Researcher: The target is a RusA family crossover junction endodeoxyribonuclease from the Terrabacteria group: MSRLAFTVNGIPGAQGSKRHLGNGVLLESSKKVKPWRSDVKAAAEAALIASDTWDHCNPSAVDVTVTFLFQRPKSHYRTGARADQLRDDAPYYVTSRAAGDLDKLLRSSLDALTAAGVIADDSLVVTIIANKRYTRRNERPGALFDLITVRNLDRLEVSERREHGMPPVYRGQAVS

The starting minibinder is: MVSVTVENKKRDKNYEEKVEKINKVLVRFLIGTDDEDVDLSGYNFKSESVDGKTTIYAWPKGEPQ

In silico complex, binder last:
């Protein structure tokens, strides 16, 4: 069993969208708009390069855990002197349409993991645990990835039953 | 500016080679190219290590970080 864990910094689900804030001076964010998929691919490639254990595993099956992290919009906070406090009606969960659907975020991320060479094919992913939430204190928006290889051959059901008989052949209740 | 955060040990025997490869990943991302060979000389790099994690930053020369 090997593990690959890494952090992606960026805005989840941004598909090349541009944000124009202030009076036309948006130096870093507006000039570097790339799709979220590109952010995931770059971070995954870096994680693969840094890992000694993932490169040496035979990942025939993979469990993927991912947490998408969204920055709370300013509209969730009070104004003026109390701007560090949430409004009473601020939602707990990330449910805005702008944040996007969890399944769409997953598809984009899995495509990026395959393109980075972290996963040979997305058909090898046997478990996904995914969620989206707001950033905590001192967190940046992005995603937290945690991948674990599962050895597909560790299921030895045939060898354990070999001496006591084999399971029946089942093809819609076919009998040989 | 672009950054990646990975679990890394500074005393890894291949540390410098890994950092150079990661720097190339970040520059390829900034340019938007698939080319393996990219010129790093036009870019600044910085690394920070906290709690067993390393963050590597890259940005073009002449731009604020």
């Amino acid at each position: 069993m090997s593990r690959l864990a890494f952090t992606v910094n960026g805005i989840p689900g941004a598909q090349g969208s541009k944000r124009h804030l202030g009076n036309g001076v948006l130096l870093e964010s507006s000039k570097k708009v790339k799709p979220w998929r590109s952010d995931v691919k770059a971070a995954a490639e870096a994680a693969l390069i840094a890992s000694d254990t993932w490169d040496h595993c035979n990942p025939s099956a993979v469990d993927v855990t991912v947490t998408f992290l969204f920055q709370r919009p300013k509209s969730h906070y009070r104004t003026g002197a109390r701007a560090d406090q949430l409004r009473d009606d601020a939602p707990y969960y990330v449910t805005s349409r702008a944040a996007g659907d969890l399944d769409k975020l997953l598809r984009s991320s899995l495509d990026a993991l395959t393109a980075a060479g972290v996963i040979a094919d997305d058909s090898l992913v046997v478990t996904i645990i995914a969620n989206k939430r707001y950033t905590r204190r001192n967190e940046r928006p992005g995603a937290l990835f945690d991948l674990i290889t599962v050895r597909n051959l560790d299921r030895l059901e045939v060898s354990e039953r070999r001496e006591h008989g084999m399971p029946p052949v089942y093809r819609g209740q076919a009998v040989s | 500016m672009v950054s990646v955060t990975v679990e890394n040990k500074k005393r890894d025997k291949n540390y410098e080679e890994k950092v150079e490869k990661i720097n190339k990943v970040l520059v390829r991302f900034l340019i938007g190219t698939d080319d393996e060979d990219v010129d790093l000389s036009g870019y600044n790099f910085k690394s920070e290590s906290v709690d067993g994690k390393t963050t590597i930053y890259a940005w073009p020369k002449g731009e604020p970080q």

Where do they meet?

Modeller: Mainly along a target helix displaying Ala42, Ala43, Ala46, Ala47, Ile49 and Ala50. The binder's first strand and first helix cover this nonpolar patch, and the strand also reaches Arg3 and Asn9 on a target strand. All structures and binding outcomes here are computed, not measured.

Researcher: What does the binder swap Val25Glu do?

Modeller: It is expected to reduce affinity sharply. Val25, on the first helix, rests against target Ala42 and Glu45, and the mutant has no reliable docking position. A carboxylate probably sits poorly between a methyl group and another acid.

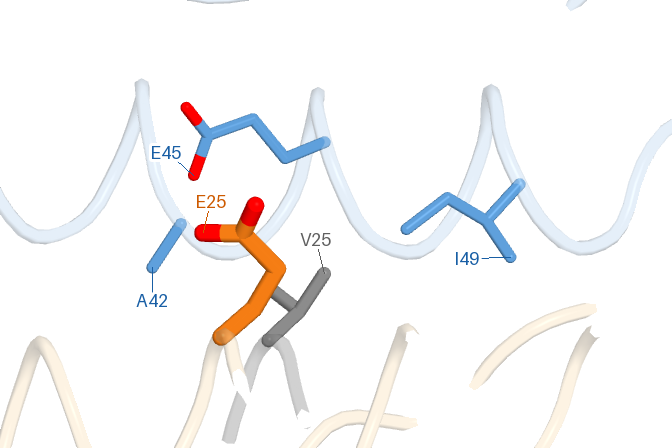
Val25Glu, with the old side chain gray, the new one orange, and target Ala42, Glu45 and Ile49 blue. Only one of the repeated predictions is pictured each time, with dashes for its possible hydrogen bonds; the description keeps to bonds found in a majority of the models.

Researcher: And Val4Phe, on the first strand?

Modeller: Reduced affinity is expected. Val4 fits against target Ala43 and Ala46, whereas the mutant cannot be placed with confidence. The ring may hold the strand too far from the target helix.

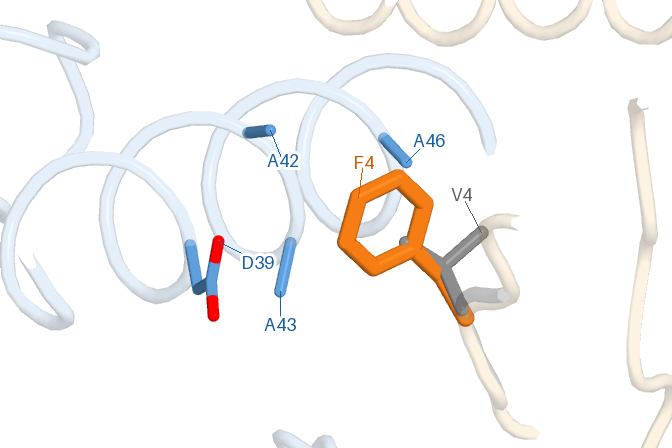
Val4Phe beside target Asp39, Ala42, Ala43 and Ala46.

Researcher: What about Val4Met?

Modeller: That is expected to reduce affinity greatly. Valine's fit against the two alanines gives way to an uncertain arrangement. Methionine is also nonpolar, which suggests that the short, branched shape matters.

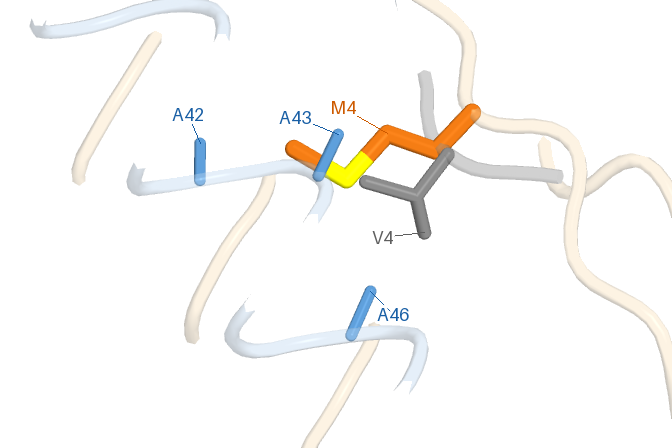
Val4Met beside target Ala42, Ala43 and Ala46.

Researcher: Val4Leu together with Thr5Tyr?

Modeller: The pair is expected to reduce affinity. In the incumbent, the best design so far, Val4 meets the alanines while Thr5 only grazes target Phe6, Thr7 and Asn9. The mutant yields no dependable complex, and neither enlargement can be blamed alone.

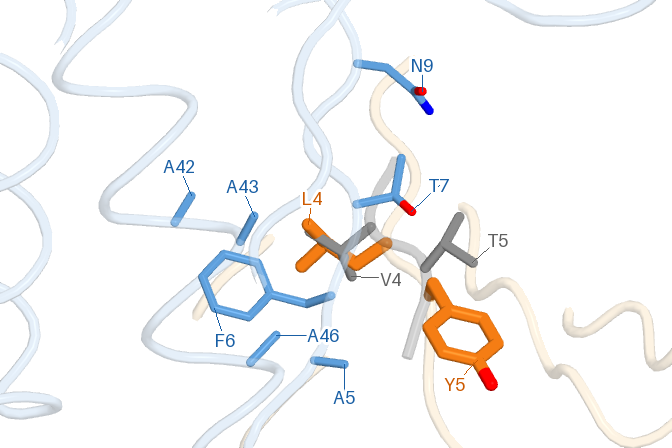
Val4Leu and Thr5Tyr near target Phe6, Thr7, Asn9, Ala43 and Ala46.

Researcher: How does Val25Ala fare?

Modeller: A large reduction in affinity is expected, with no clear binding mode. Alanine is probably too short to replace valine's packing against target Ala42 and Glu45.

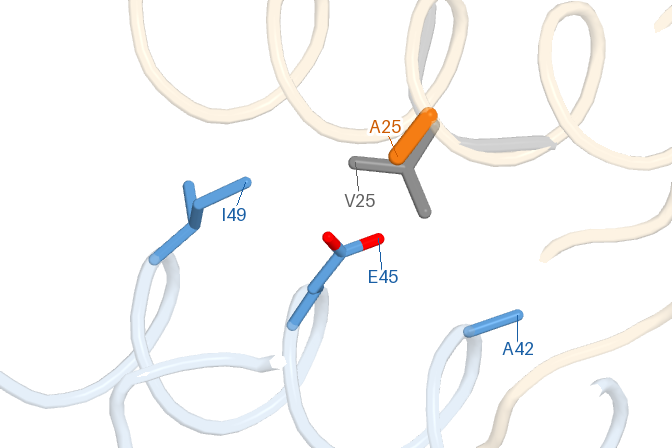
Val25Ala, overlaid on the earlier design's pose, with target Ala42, Glu45 and Ile49.

Researcher: And Pro60Glu, on the third strand?

Modeller: It is expected to reduce affinity severely. Pro60 has no lasting contact with the target, and the mutant's placement is uncertain, so contacts do not explain this. Proline may help maintain the binder's own shape.

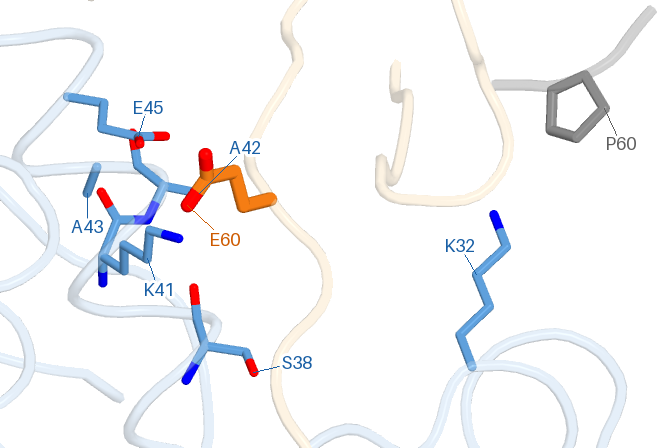
Pro60Glu, overlaid on the earlier design's pose, with target Ser38, Lys41, Ala42 and Glu45.

Researcher: What happens with Val25Lys?

Modeller: Expected affinity is greatly reduced. Lysine could in principle pair with target Glu45, yet no convincing complex forms. Taken with the glutamate and alanine mutants, this suggests that valine's nonpolar bulk against target Ala42 and Glu45 is what counts.

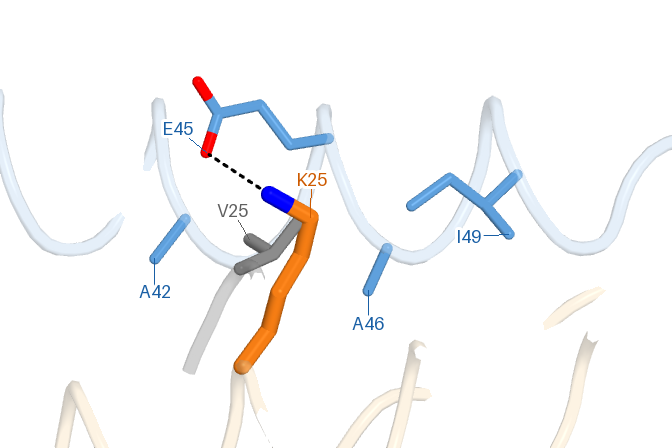
Val25Lys beside target Ala42, Glu45, Ala46 and Ile49.

Researcher: Phe29Leu, on the first helix?

Modeller: This swap is expected to enhance affinity greatly, and the mutant becomes the incumbent. Phe29 lies against target Lys34, Ser38, Asp39 and Ala42. Leu29 keeps the Ser38 and Ala42 packing and makes a backbone hydrogen bond to Lys34. A less bulky side chain may let the helix seat better.

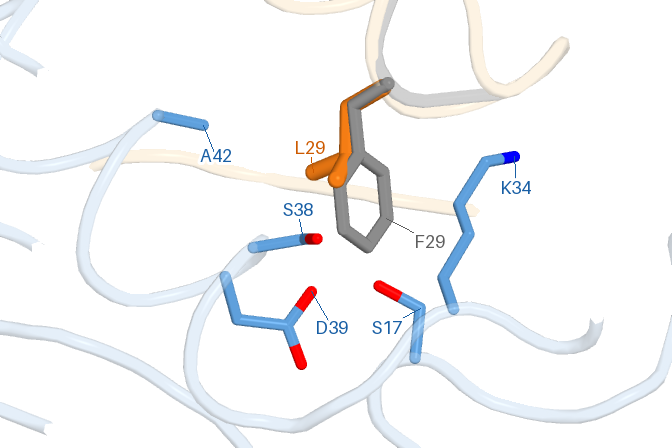
Phe29Leu, with the old binder overlaid on the new pose, near target Lys34, Ser38, Asp39 and Ala42.

Researcher: What about Lys18Arg with Tyr57Phe?

Modeller: Affinity is expected to stay about the same, so the incumbent stands. On the first helix, Arg18 keeps lysine's contact with target Ile49 but loses its salt bridge to Asp52. Either ring at third-strand position 57 merely brushes target Arg140.

The binder also shifts. Its Lys9 now pairs with target Asp52 and its Val2 meets target Lys34, while its Glu7 leaves target Ala5 and its Asp12 escapes the like charge of Asp52. These gains and losses may cancel.

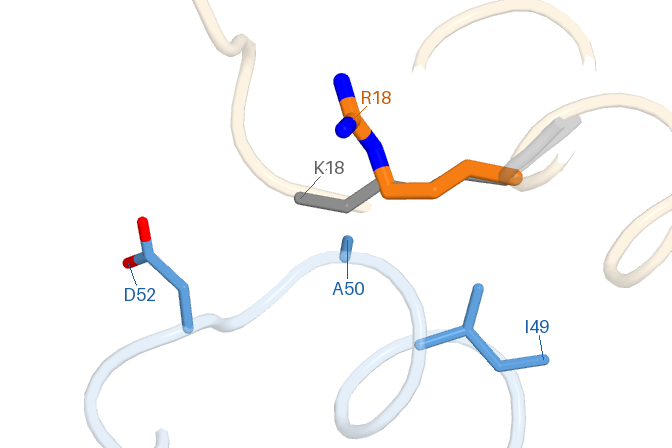
Lys18Arg beside target Ile49, Ala50 and Asp52.

Researcher: And Glu7Met with Leu29Gln?

Modeller: Together they are expected to reduce affinity. On the first strand, Met7 retains contact with target Ala5 but lacks glutamate's salt bridge to Arg3. Gln29 keeps target Lys34 and Ala42, trading Ser38 packing for a hydrogen bond to Asp39. The binder moves, and its Val4 loses contact with Ala42. The missing salt bridge is a plausible cost, but neither swap is isolated.

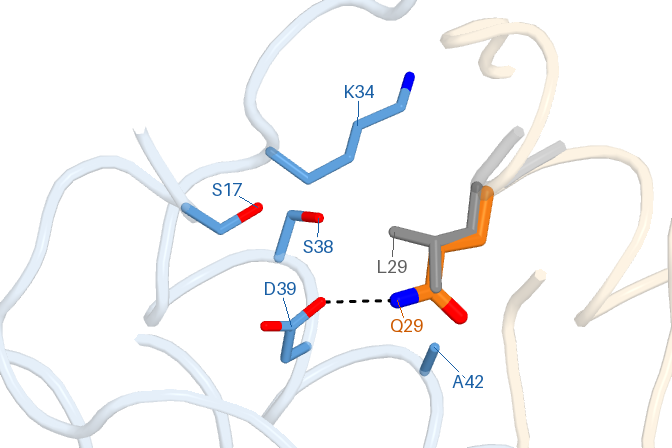
Leu29Gln beside target Lys34, Ser38, Asp39 and Ala42.

Researcher: What does Leu30Met do?

Modeller: It leaves expected affinity essentially unchanged and is not kept. Leu30, on the first helix, makes a backbone hydrogen bond to target Lys34, which Met30 only skims. The binder shifts and its Glu7 leaves target Ala5, apparently at little cost.

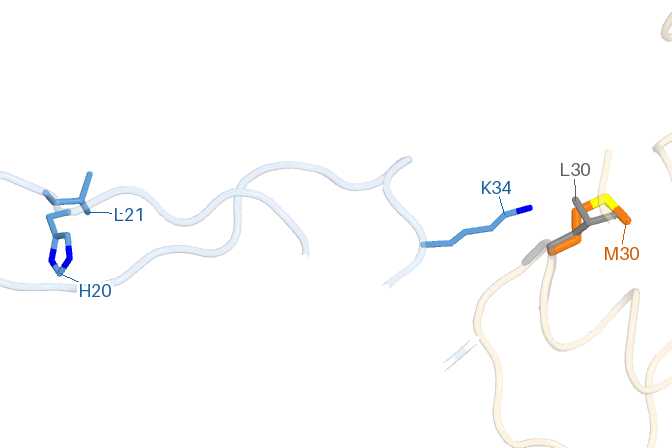
Leu30Met near target His20, Leu21 and Lys34.

Researcher: Arg11Gly, in a loop?

Modeller: Enhanced affinity is expected, making this the incumbent. Neither residue touches the target consistently, but the binder repositions. Its Tyr57 now lies against target Arg140 and hydrogen-bonds to it, while its Val4 loses target Ala42. Glycine's backbone freedom may permit that adjustment.

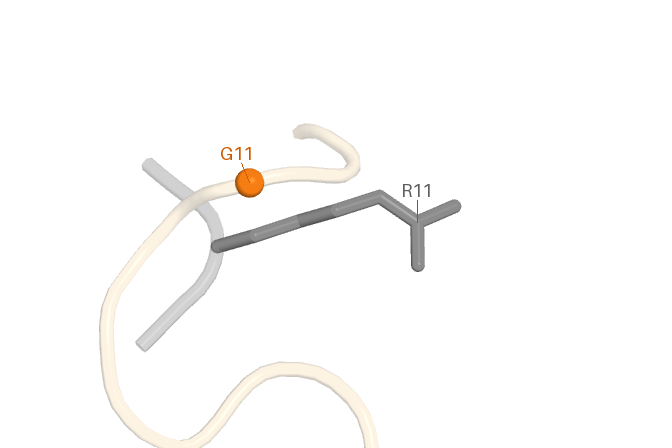
Arg11Gly, with no target residue close enough to draw.

Researcher: How about Thr5Tyr with Lys18Trp?

Modeller: This mutant is expected to reduce affinity drastically. In the incumbent, Thr5 rests on target Thr7, pairs with it backbone to backbone, and hydrogen-bonds to Asn9. Lys18 lies along target Ile49 and Ala50, bonds to the Ala50 backbone and forms a salt bridge with Asp52. With both aromatics, no trustworthy complex remains. Tryptophan cannot supply lysine's charge, though either swap could be responsible.

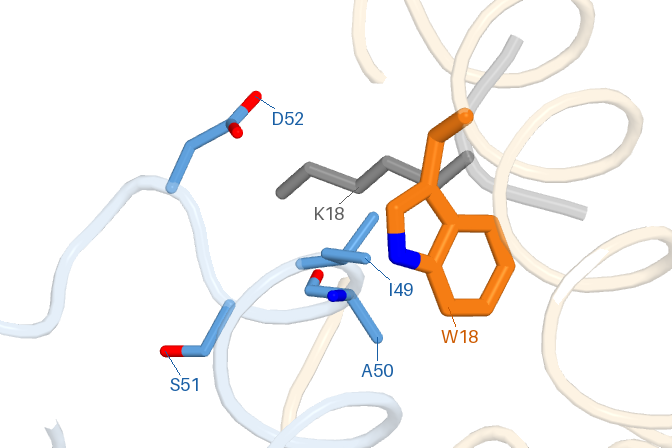
Lys18Trp beside target Ile49, Ala50, Ser51 and Asp52.

Researcher: And Glu7Trp?

Modeller: It is expected to reduce affinity. Both side chains touch target Ala5, so the contacts leave this unexplained. Glutamate's charge may suit nearby target Arg3, although this incumbent shows no salt bridge there.

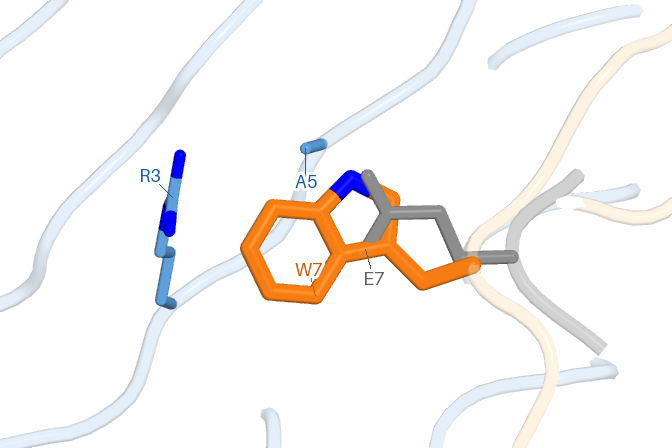
Glu7Trp beside target Arg3 and Ala5.

Researcher: What of Val4Trp?

Modeller: A steep reduction in affinity is expected. Val4 still sits against target Ala43 and Ala46, and the mutant has no well-defined placement. As with the other larger residues here, lack of room is the likely reason.

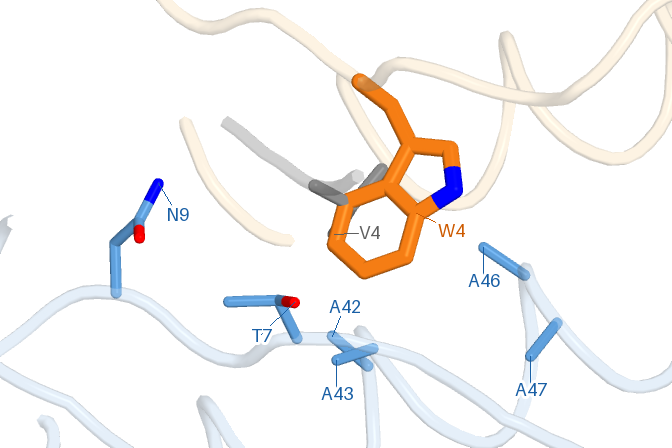
Val4Trp near target Thr7, Asn9, Ala43 and Ala46.

Researcher: Asn8Leu together with Leu29Gln?

Modeller: The combination is expected to enhance affinity, and both swaps are kept. In the loop, Leu8 touches target Ala50 as asparagine does, perhaps offering a better nonpolar match. Gln29 keeps target Ala42, gives up Ser38, and adds a hydrogen bond to Asp39 and a backbone one to Lys34. Leu29Gln also appears in the less favorable pairing with Glu7Met, and neither swap can take sole credit here.

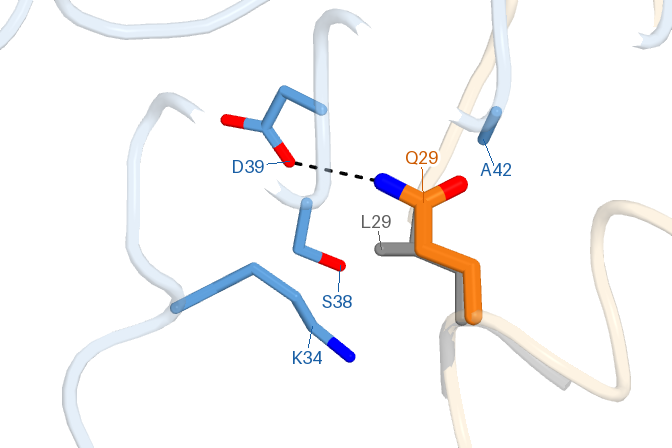
Leu29Gln with target Lys34, Ser38, Asp39 and Ala42.

Researcher: Which design ranks highest overall?

Modeller: The one carrying Asn8Leu, Arg11Gly and Phe29Gln, the last by way of leucine. Its interface is confidently modelled, and its expected affinity is greatly enhanced over the start: MVSVTVELKKGDKNYEEKVEKINKVLVRQLIGTDDEDVDLSGYNFKSESVDGKTTIYAWPKGEPQ

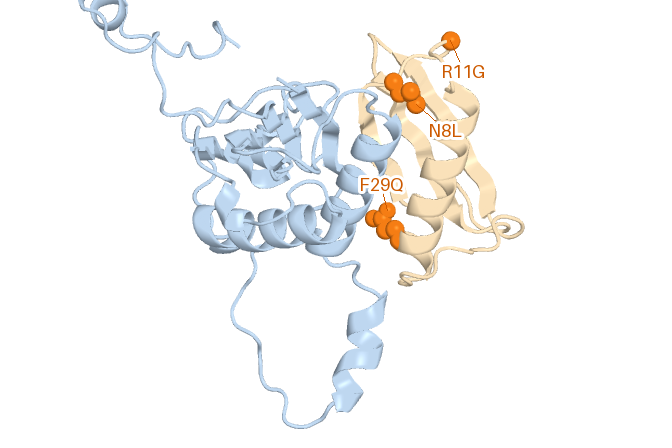
The final complex, with the target pale blue, the binder pale orange, and side chains that differ from the start as orange spheres.

Researcher: What does this target want from a binder?

Modeller: The predictions favor compact nonpolar side chains against its alanine-rich helix: binder Val4, Val6, Ile22 and Val25, with Leu8 at the edge. At position 29 they prefer leucine to phenylalanine, and favor glutamine when it comes with Leu8.

Around that core, they favor polar partners: binder Lys18 with target Asp52, Glu7 with target Arg3, Asp34 with target Lys41, and Tyr57 with target Arg140. Binder Ser3 and Thr5 hydrogen-bond along the target strand, and Gly11 seems to help indirectly.

They disfavor enlarging binder Val4, shrinking or charging Val25, putting tryptophan at position 7, combining aromatics at positions 5 and 18, and replacing Pro60 with glutamate.